Lab notes on a nanobody against a DUF2442 domain protein

The target was a DUF2442 domain-containing protein from Alphaproteobacteria, and the sequence used may be only one domain of it. Its name marks it as a domain of unknown function.

Target sequence: MIDVVKVLWVQPAGARRLRVRFSNGREGICDLSEMIGRDTPMLAPLADPGFFARAFVQMGTIAWPNGFDIDAIALHDEMLDAGRLEPALGGT

The site combined several kinds of surface. Helical residues supplied E34, M35, P41, M42, I73, A74, L75, D77, E78 and D81. Strands supplied D31, T61, G67, F68, D69 and I70, and loops supplied L32, R38, D39, T40, N66 and D71. Greasy patches therefore lay beside many acids and one prominent base, R38.

The binder was a nanobody, numbered sequentially along the chain shown rather than by an antibody scheme.

Starting binder sequence: QVQLQESGGGLVQPGGSLRLSCAASGSTSRIYAMGWYRQPPGKQREWVATILRRGATYYADSVKGRFAISRDNAKNTVYLQMNDLKPEDTAVYYCNALTLSSESWGQGTQVTVSS

Modelled complex:
């Protein structure tokens, strides 16, 4: 269905922003404010900046300690459409 | 960009079962989660169940053990199997789909549990 990409690393870049590097060499900052504002119970903890900052890479996805995750394809394609991804120099 | 079509509601006796379906179309590759909500008569809409793109499932305490959410990836369709239905499960059930930039809703399907 969709080309496979994986998240290689993630770093906090603000209270509701993450810097993300993908396996295809692209990198950028995503803003998750709209996602966090939704009425979905597993998302409520992400509104706390301390909890949000505990994002980590798990099996090529971005995950949080409460078990919520975002698959890399959905994240990558949203960031690409929003103009948030740059080619990585010297990456691959 | 995502369109949702619900089906499967109806009238059922207490203890009965129904299976709701929600077919997604459009830009479905960006959906990271799909789920079901319900609005009982005279009450606020409440969360029922969610399935993540990677398959993890979550349920409200009031339905845990009786309802099961599942996905058919080939059809971009999510199901809610509702067993051991009770009068308090009577509600309009809504499917939703989440992307990072949007939230899409179906029009709802009525479930009525009554003798």
């Amino acid at each position: 269905m969709i080309d496979v990409v994986k998240v290689l690393w993630v770093q906090p870049a603000g209270a509701r922003r993450l810097r993300v590097r993908f396996s295809n060499g692209r990198e950028g900052i995503c803003d998750l404010s709209e996602m966090i504002g939704r009425d979905t119970p597993m998302l409520a903890p992400l509104a706390d900046p301390g909890f949000f900052a505990r994002a980590f890479v798990q099996m090529g996805t971005i995950a949080w300690p409460n078990g919520f995750d975002i698959d890399a394809i959905a994240l990558h394609d949203e960031m690409l459409d929003a103009g948030r991804l740059e080619p990585a120099l010297g990456g691959t | 960009q995502v369109q949702l079509q619900e089906s499967g509601g109806g009238l059922v006796q207490p203890g009965g079962s129904l299976r709701l379906s929600c077919a997604a179309s459009g830009s479905t590759s960006r959906i990271y989660a799909m789920g079901w909500y319900r609005q009982p008569p005279g009450k606020q809409r409440e969360w029922v169940a969610t399935i993540l793109r990677r398959g993890a499932t979550y349920y409200a305490d009031s339905v845990k053990g009786r309802f099961a959410i599942s996905r058919d990836n080939a059809k971009n369709t999510v199901y809610l199997q509702m067993n051991d239905l009770k009068p308090e499960d009577t509600a309009v059930y809504y499917c939703n789909a989440l992307t990072l930039s949007s939230e899409s809703w179906g029009q709802g399907t009525q479930v009525t549990v009554s003798s």

The structures and the outcomes in these notes were all computed; none was measured. Each round was compared with the current lead, the best design up to that point.

The first round carried two mutations, S29G and L100H. Binder S29, in CDR1, had only marginal contact with target A74 and D77. Binder L100, in CDR3, packed against target L32, I70, L75 and E78, and its backbone hydrogen-bonded to R38. The pair ranked far worse, and the starting design stayed the lead. The model gave no trustworthy placement for the variant, so no new contacts could be read. Putting a more polar histidine among greasy neighbors may have hurt, but the two mutations were not separated.

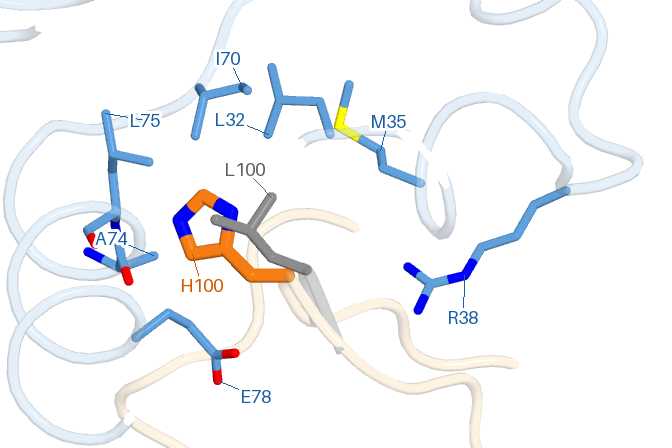
Close-up of L100H laid onto the earlier design's pose, with the old side chain gray, the new one orange and target residues including L32, I70, L75 and E78 blue. These views use one predicted model apiece and draw its polar contacts as dashes; the text goes by what most predictions agree on, which may be fewer bonds.

The next round paired Y32F in CDR1 with R54T in CDR2. Y32 packed on target M35 and F68 and hydrogen-bonded to R38. R54 packed on T61 and D71 and formed a salt bridge with D69. Together the mutations far outperformed the lead in silico, and the double mutant became the current lead. F32 kept M35 and F68 and added I70, while T54 hydrogen-bonded to D69 and packed on D69 and D71. The phenyl ring probably suited the greasy patch, though this round could not say which mutation mattered more.

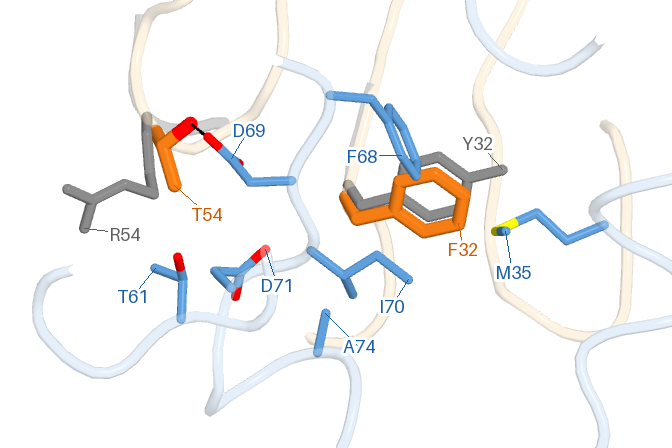
Close-up of Y32F and R54T near target M35, F68, D69, I70 and D71.

S101R came next, in CDR3. S101 hydrogen-bonded to target E78. The change was computed to be neither favorable nor unfavorable, and the lead was kept. R101 packed on E78 and made a salt bridge with it. Arginine's positive charge suits an acid, but here it seems only to have replaced one adequate contact with another.

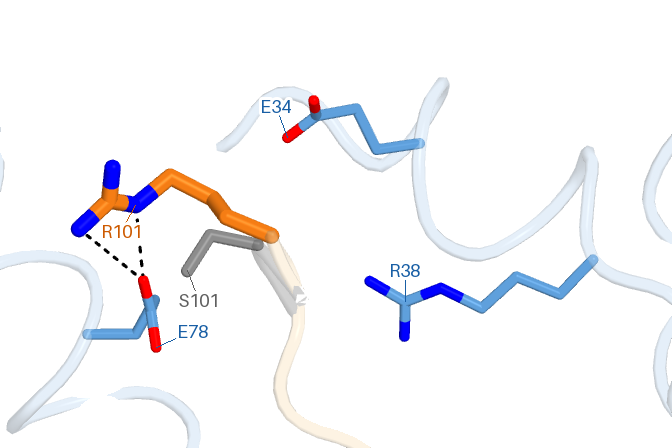
Close-up of S101R beside target E34, R38 and E78.

The following round returned to position 54 with T54V. In the lead, T54 hydrogen-bonded to D69 and packed on D69 and D71. V54 was far inferior by the score, so T54 stayed. Valine still packed on D69, but the hydrogen bond and the D71 contact were gone. A side chain that cannot hydrogen-bond was probably a poor partner for an acid.

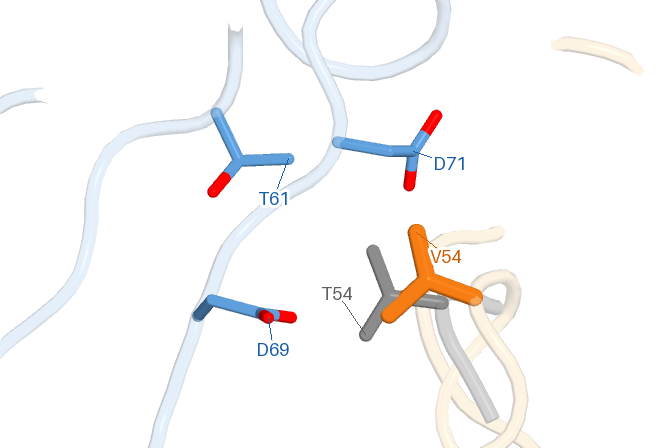
Close-up of T54V near target T61, D69 and D71.

R53S, also in CDR2, was then tried on the same lead. R53 packed on target D71 and held it in a salt bridge. The mutation ranked far worse and was not carried forward. S53 still hydrogen-bonded to D71, but it is short and uncharged, and the likely cost was the lost charge pairing.

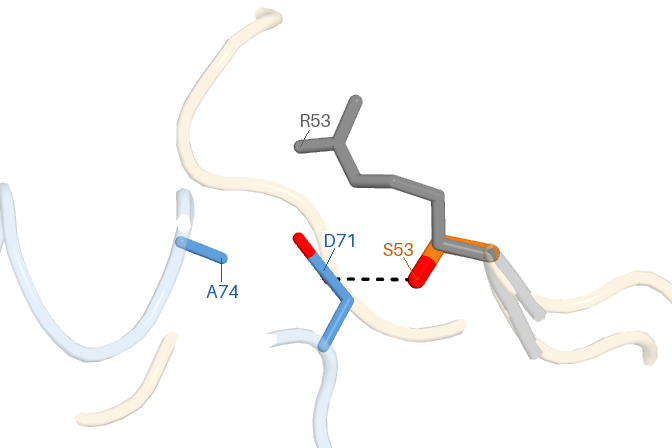
Close-up of R53S near target D71 and A74.

Three CDR2 mutations were then combined: T50R, L52F and T54S. T50 packed on target M42, L52 packed on F68 and D69, and T54 made its hydrogen bond to D69 with packing on D69 and D71. The triple mutant underperformed the lead by a wide margin in silico and was set aside. Its predicted pose was too uncertain to yield contacts, so the contacts could not explain the result or assign it to any one mutation.

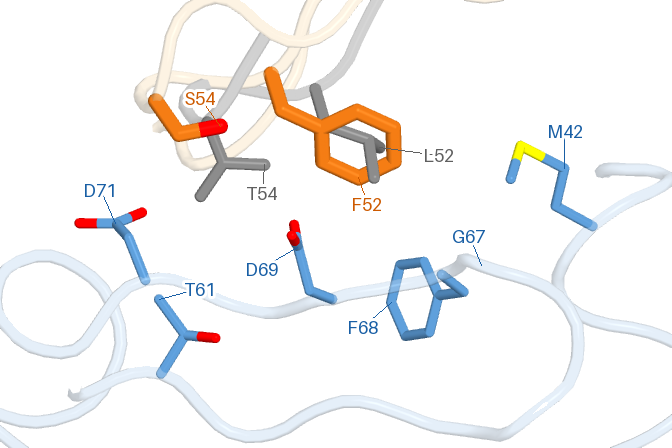
Close-up of L52F and T54S near target M42, F68, D69 and D71.

The next combination was F32N, T54I and E103R. F32 packed on target M35, F68 and I70; T54 had its contacts with D69 and D71; and E103, in CDR3, packed on R38. The set was computed to be strongly unfavorable, and the lead did not change. N32 and I54 made only glancing contacts, and R103 placed a positive charge near the positively charged R38. Elsewhere, W47 lost M42, and the backbones of T99 and L100 lost their hydrogen bonds to R38. Polar asparagine on a greasy patch and like charges at R38 are both plausible causes, but they were not separated.

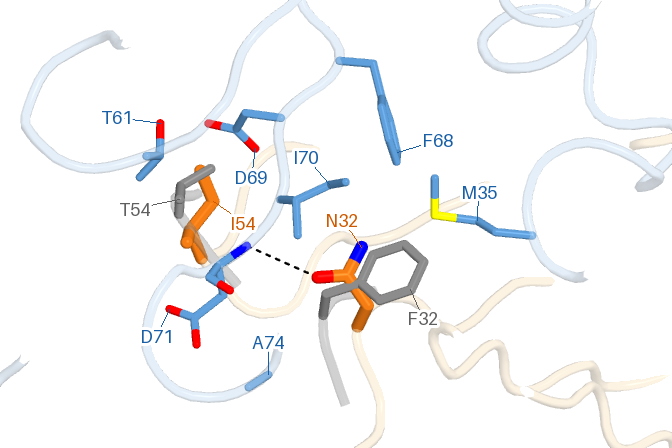
Close-up of F32N and T54I near target M35, F68, D69, I70 and D71.

Another triple followed: T54D, L100T and S101Y. T54 was bonded to D69, L100 packed on L32, I70, L75 and E78 with its backbone bonded to R38, and S101 hydrogen-bonded to E78. The variant ranked far worse, and the lead stood. Again the model offered no reliable pose. An aspartate facing D69 and D71 would be expected to repel them, but the other two mutations may also have contributed.

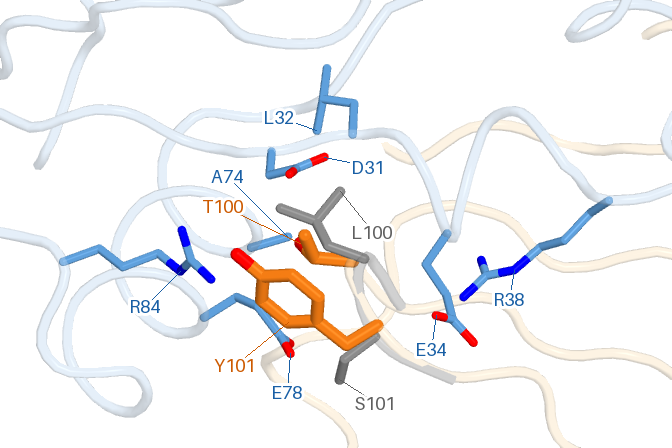
Close-up of L100T and S101Y laid onto the earlier design's pose, near target L32, R38, A74 and E78.

T99D was tested alone. The backbone of T99 hydrogen-bonded to target R38. The mutant proved inferior by the score, though not drastically, and T99 was retained. D99 kept that backbone bond, but its negative charge sat close to E78, and repulsion between the two acids is the likely reason.

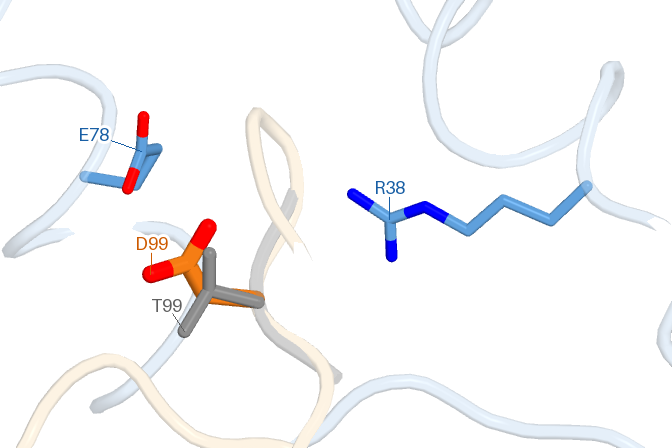
Close-up of T99D near target R38 and E78.

T50R was then examined by itself. T50 packed on target M42. The mutation underperformed in silico, and the lead again survived. R50 still packed on M42 and even gained a hydrogen bond to T40, so the contacts do not explain the loss.

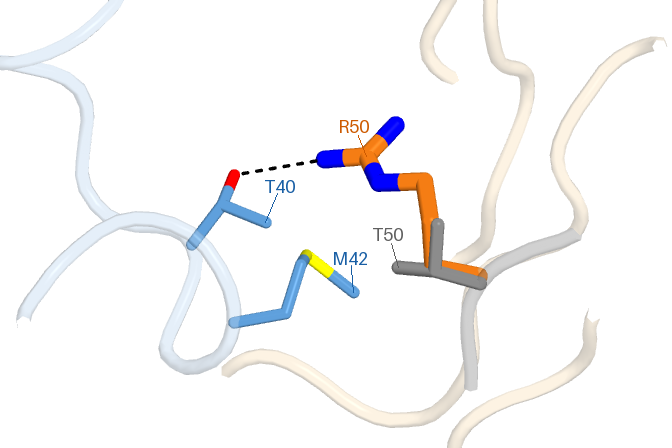
Close-up of T50R near target T40 and M42.

The next round joined R30G, T50D and Y58E. R30, in CDR1, packed on target D77, E78 and D81 and made a salt bridge with D81. T50 packed on M42. Y58 packed on M42 and hydrogen-bonded to the backbone of G67. The triple was computed to be far less favorable than the lead and was dropped. No dependable pose emerged. The mutations removed a positive charge and added two negative ones against a surface rich in acids, which probably worked against binding, but the shares of the three remain unknown.

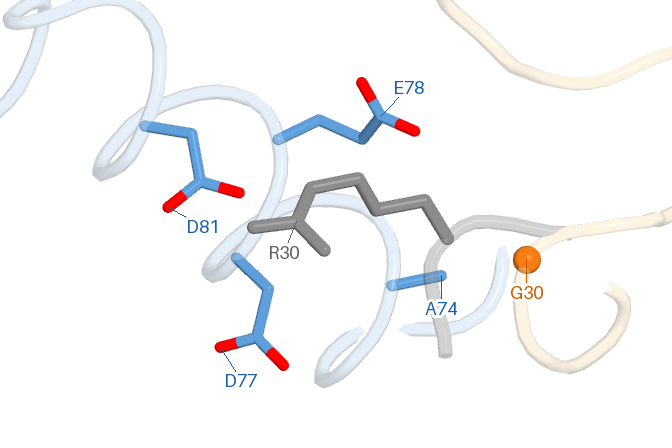
Close-up of R30G near target A74, D77, E78 and D81.

R30G returned alongside T54R. R30 had its contacts with D77, E78 and D81, and T54 its contacts with D69 and D71. This pair also ranked far worse, leaving the lead in place. G30 only grazed A74 and E78, whereas R54 packed on T61 and D71 and bridged to D69. The backbone of S101 gained a hydrogen bond to E78. Glycine has no side chain with which to replace the salt bridge to D81, a likely part of the loss.

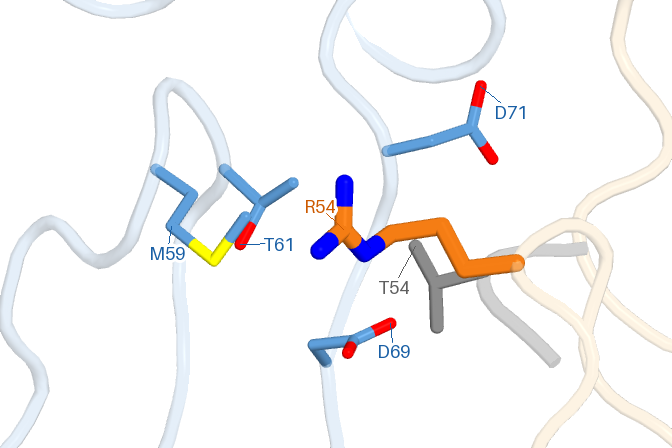
Close-up of T54R near target M59, T61, D69 and D71.

At the same CDR1 position, R30K was tried alone, with R30 still packed on D77, E78 and D81 and bridged to D81. Lysine ranked better, and the K30 design became the current lead. K30 showed the same listed contacts, including the salt bridge. Its positive charge fits the acidic patch, but the contacts do not show why it should surpass arginine.

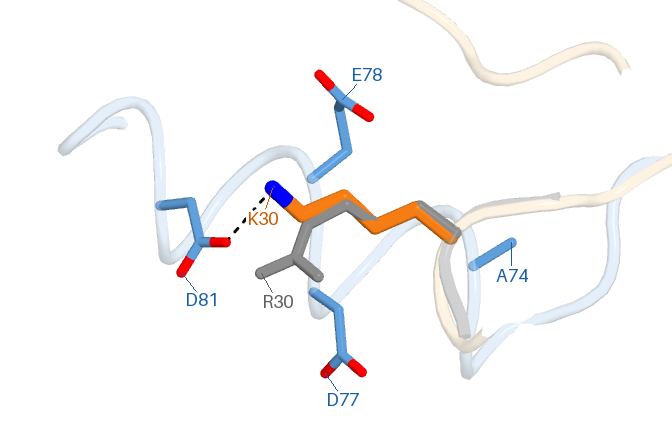
Close-up of R30K near target A74, D77, E78 and D81.

On that lead, F32M and L100A were combined. F32 packed on M35, F68 and I70; L100 packed on L32, I70, L75 and E78, with its backbone bonded to R38. The pair was far inferior by the score, so both original residues stayed. M32 shifted to I70, A74 and L75, and A100 touched only E78. L98 gained M35 and R38, but W47 lost M42, R53 lost its salt bridge with D71, and T99 lost its backbone bond to R38. Alanine's small side chain probably left the greasy patch poorly covered, though methionine may share the blame.

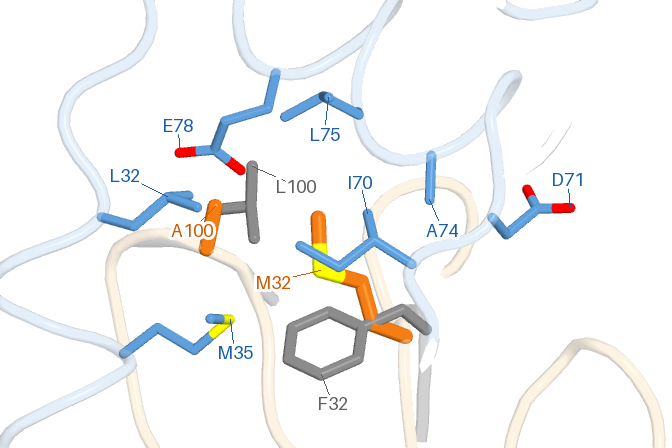
Close-up of L100A and F32M near target L32, M35, I70, L75 and E78.

T54R was then made alone on the K30 lead, where T54 hydrogen-bonded to D69 and packed on D69 and D71. It was computed to be unfavorable, and T54 was kept. R54 packed on T61 and D71 and formed a salt bridge with D69. On paper those contacts look at least as good, so they do not account for the preference for threonine.

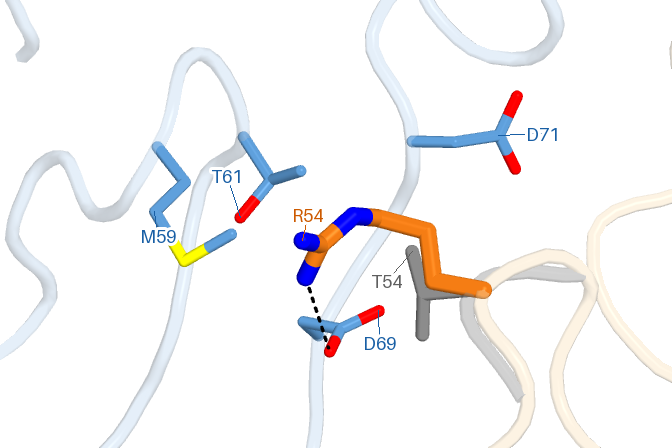
Close-up of T54R near target M59, T61, D69 and D71.

Another round combined T28V in CDR1, A56T in CDR2 and L100V in CDR3. T28 and A56 had no steady target contact, while L100 packed on L32, I70, L75 and E78 and its backbone bonded to R38. The triple outperformed the lead in silico and replaced it. V28 still had no steady contact, and T56 brushed G67 and D69. V100 kept L32, E78 and the backbone bond but lost I70 and L75. L98 gained T40, and S101 added packing on E78. Valine remains greasy, which suits this spot, but the gain cannot be assigned to any one of the three mutations.

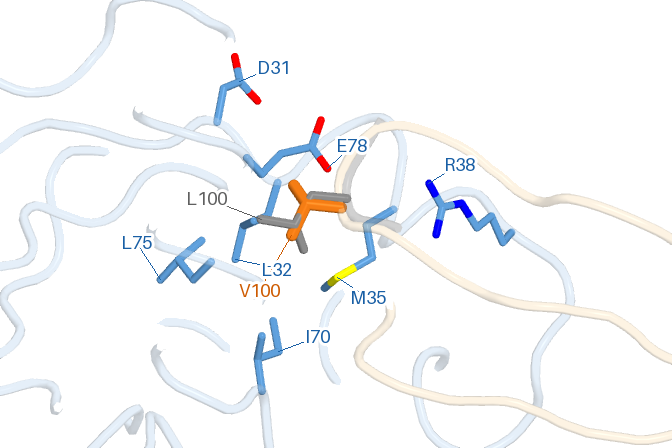
Close-up of L100V near target L32, R38, I70, L75 and E78.

That last lead was the overall best. It differed from the start by T28V, R30K, Y32F, R54T, A56T and L100V, ranked far better than the start, and had a confidently predicted interface.

Final binder sequence: QVQLQESGGGLVQPGGSLRLSCAASGSVSKIFAMGWYRQPPGKQREWVATILRTGTTYYADSVKGRFAISRDNAKNTVYLQMNDLKPEDTAVYYCNALTVSSESWGQGTQVTVSS

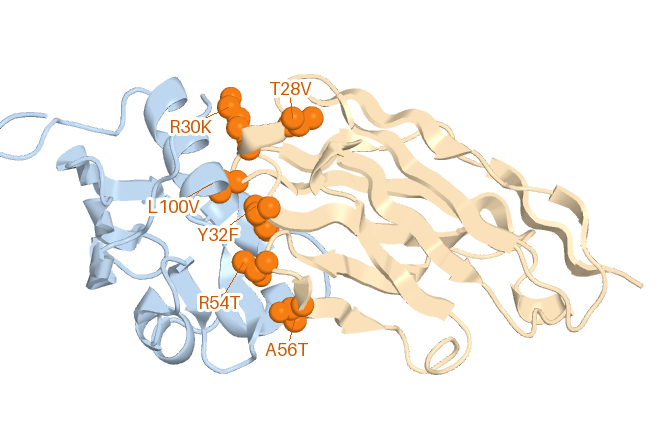
The whole final complex, with the target pale blue, the binder pale orange and the side chains that differ from the start shown as orange spheres.

Taken together, the predictions favor a binder that answers this target's acids with well-placed positive charge and covers its greasy patches with greasy side chains. Position 30 wants a positive residue facing D77, E78 and D81: lysine ranked above arginine, and both designs with glycine there did badly, though always with other mutations. Position 53 wants arginine for D71, since serine alone was much worse. Charge is not the whole answer, however. At position 54, facing D69, threonine was preferred to both arginine and valine when each was tested alone. Serine, isoleucine and aspartate appeared there only in failed combinations, so their own effects are unknown.

Position 32 appears to suit phenylalanine against M35, F68 and I70. Asparagine and methionine fared poorly in combinations, and the step from tyrosine was never isolated. Position 100 seems to want a mid-sized greasy residue near L32 and E78. Leucine and valine both served, while histidine, threonine and alanine appeared only in losing combinations. Position 50, against M42, is better left as threonine than changed to arginine. Y58 and W47 also rest on M42, but neither was tested alone.

Near E78, a new acid at position 99 is best avoided, while position 101 tolerated either serine or arginine. E103 lies against R38, where an acid makes sense and a base is a doubtful choice, though that swap was tried only in company. Whether any of these designs truly binds remains unknown.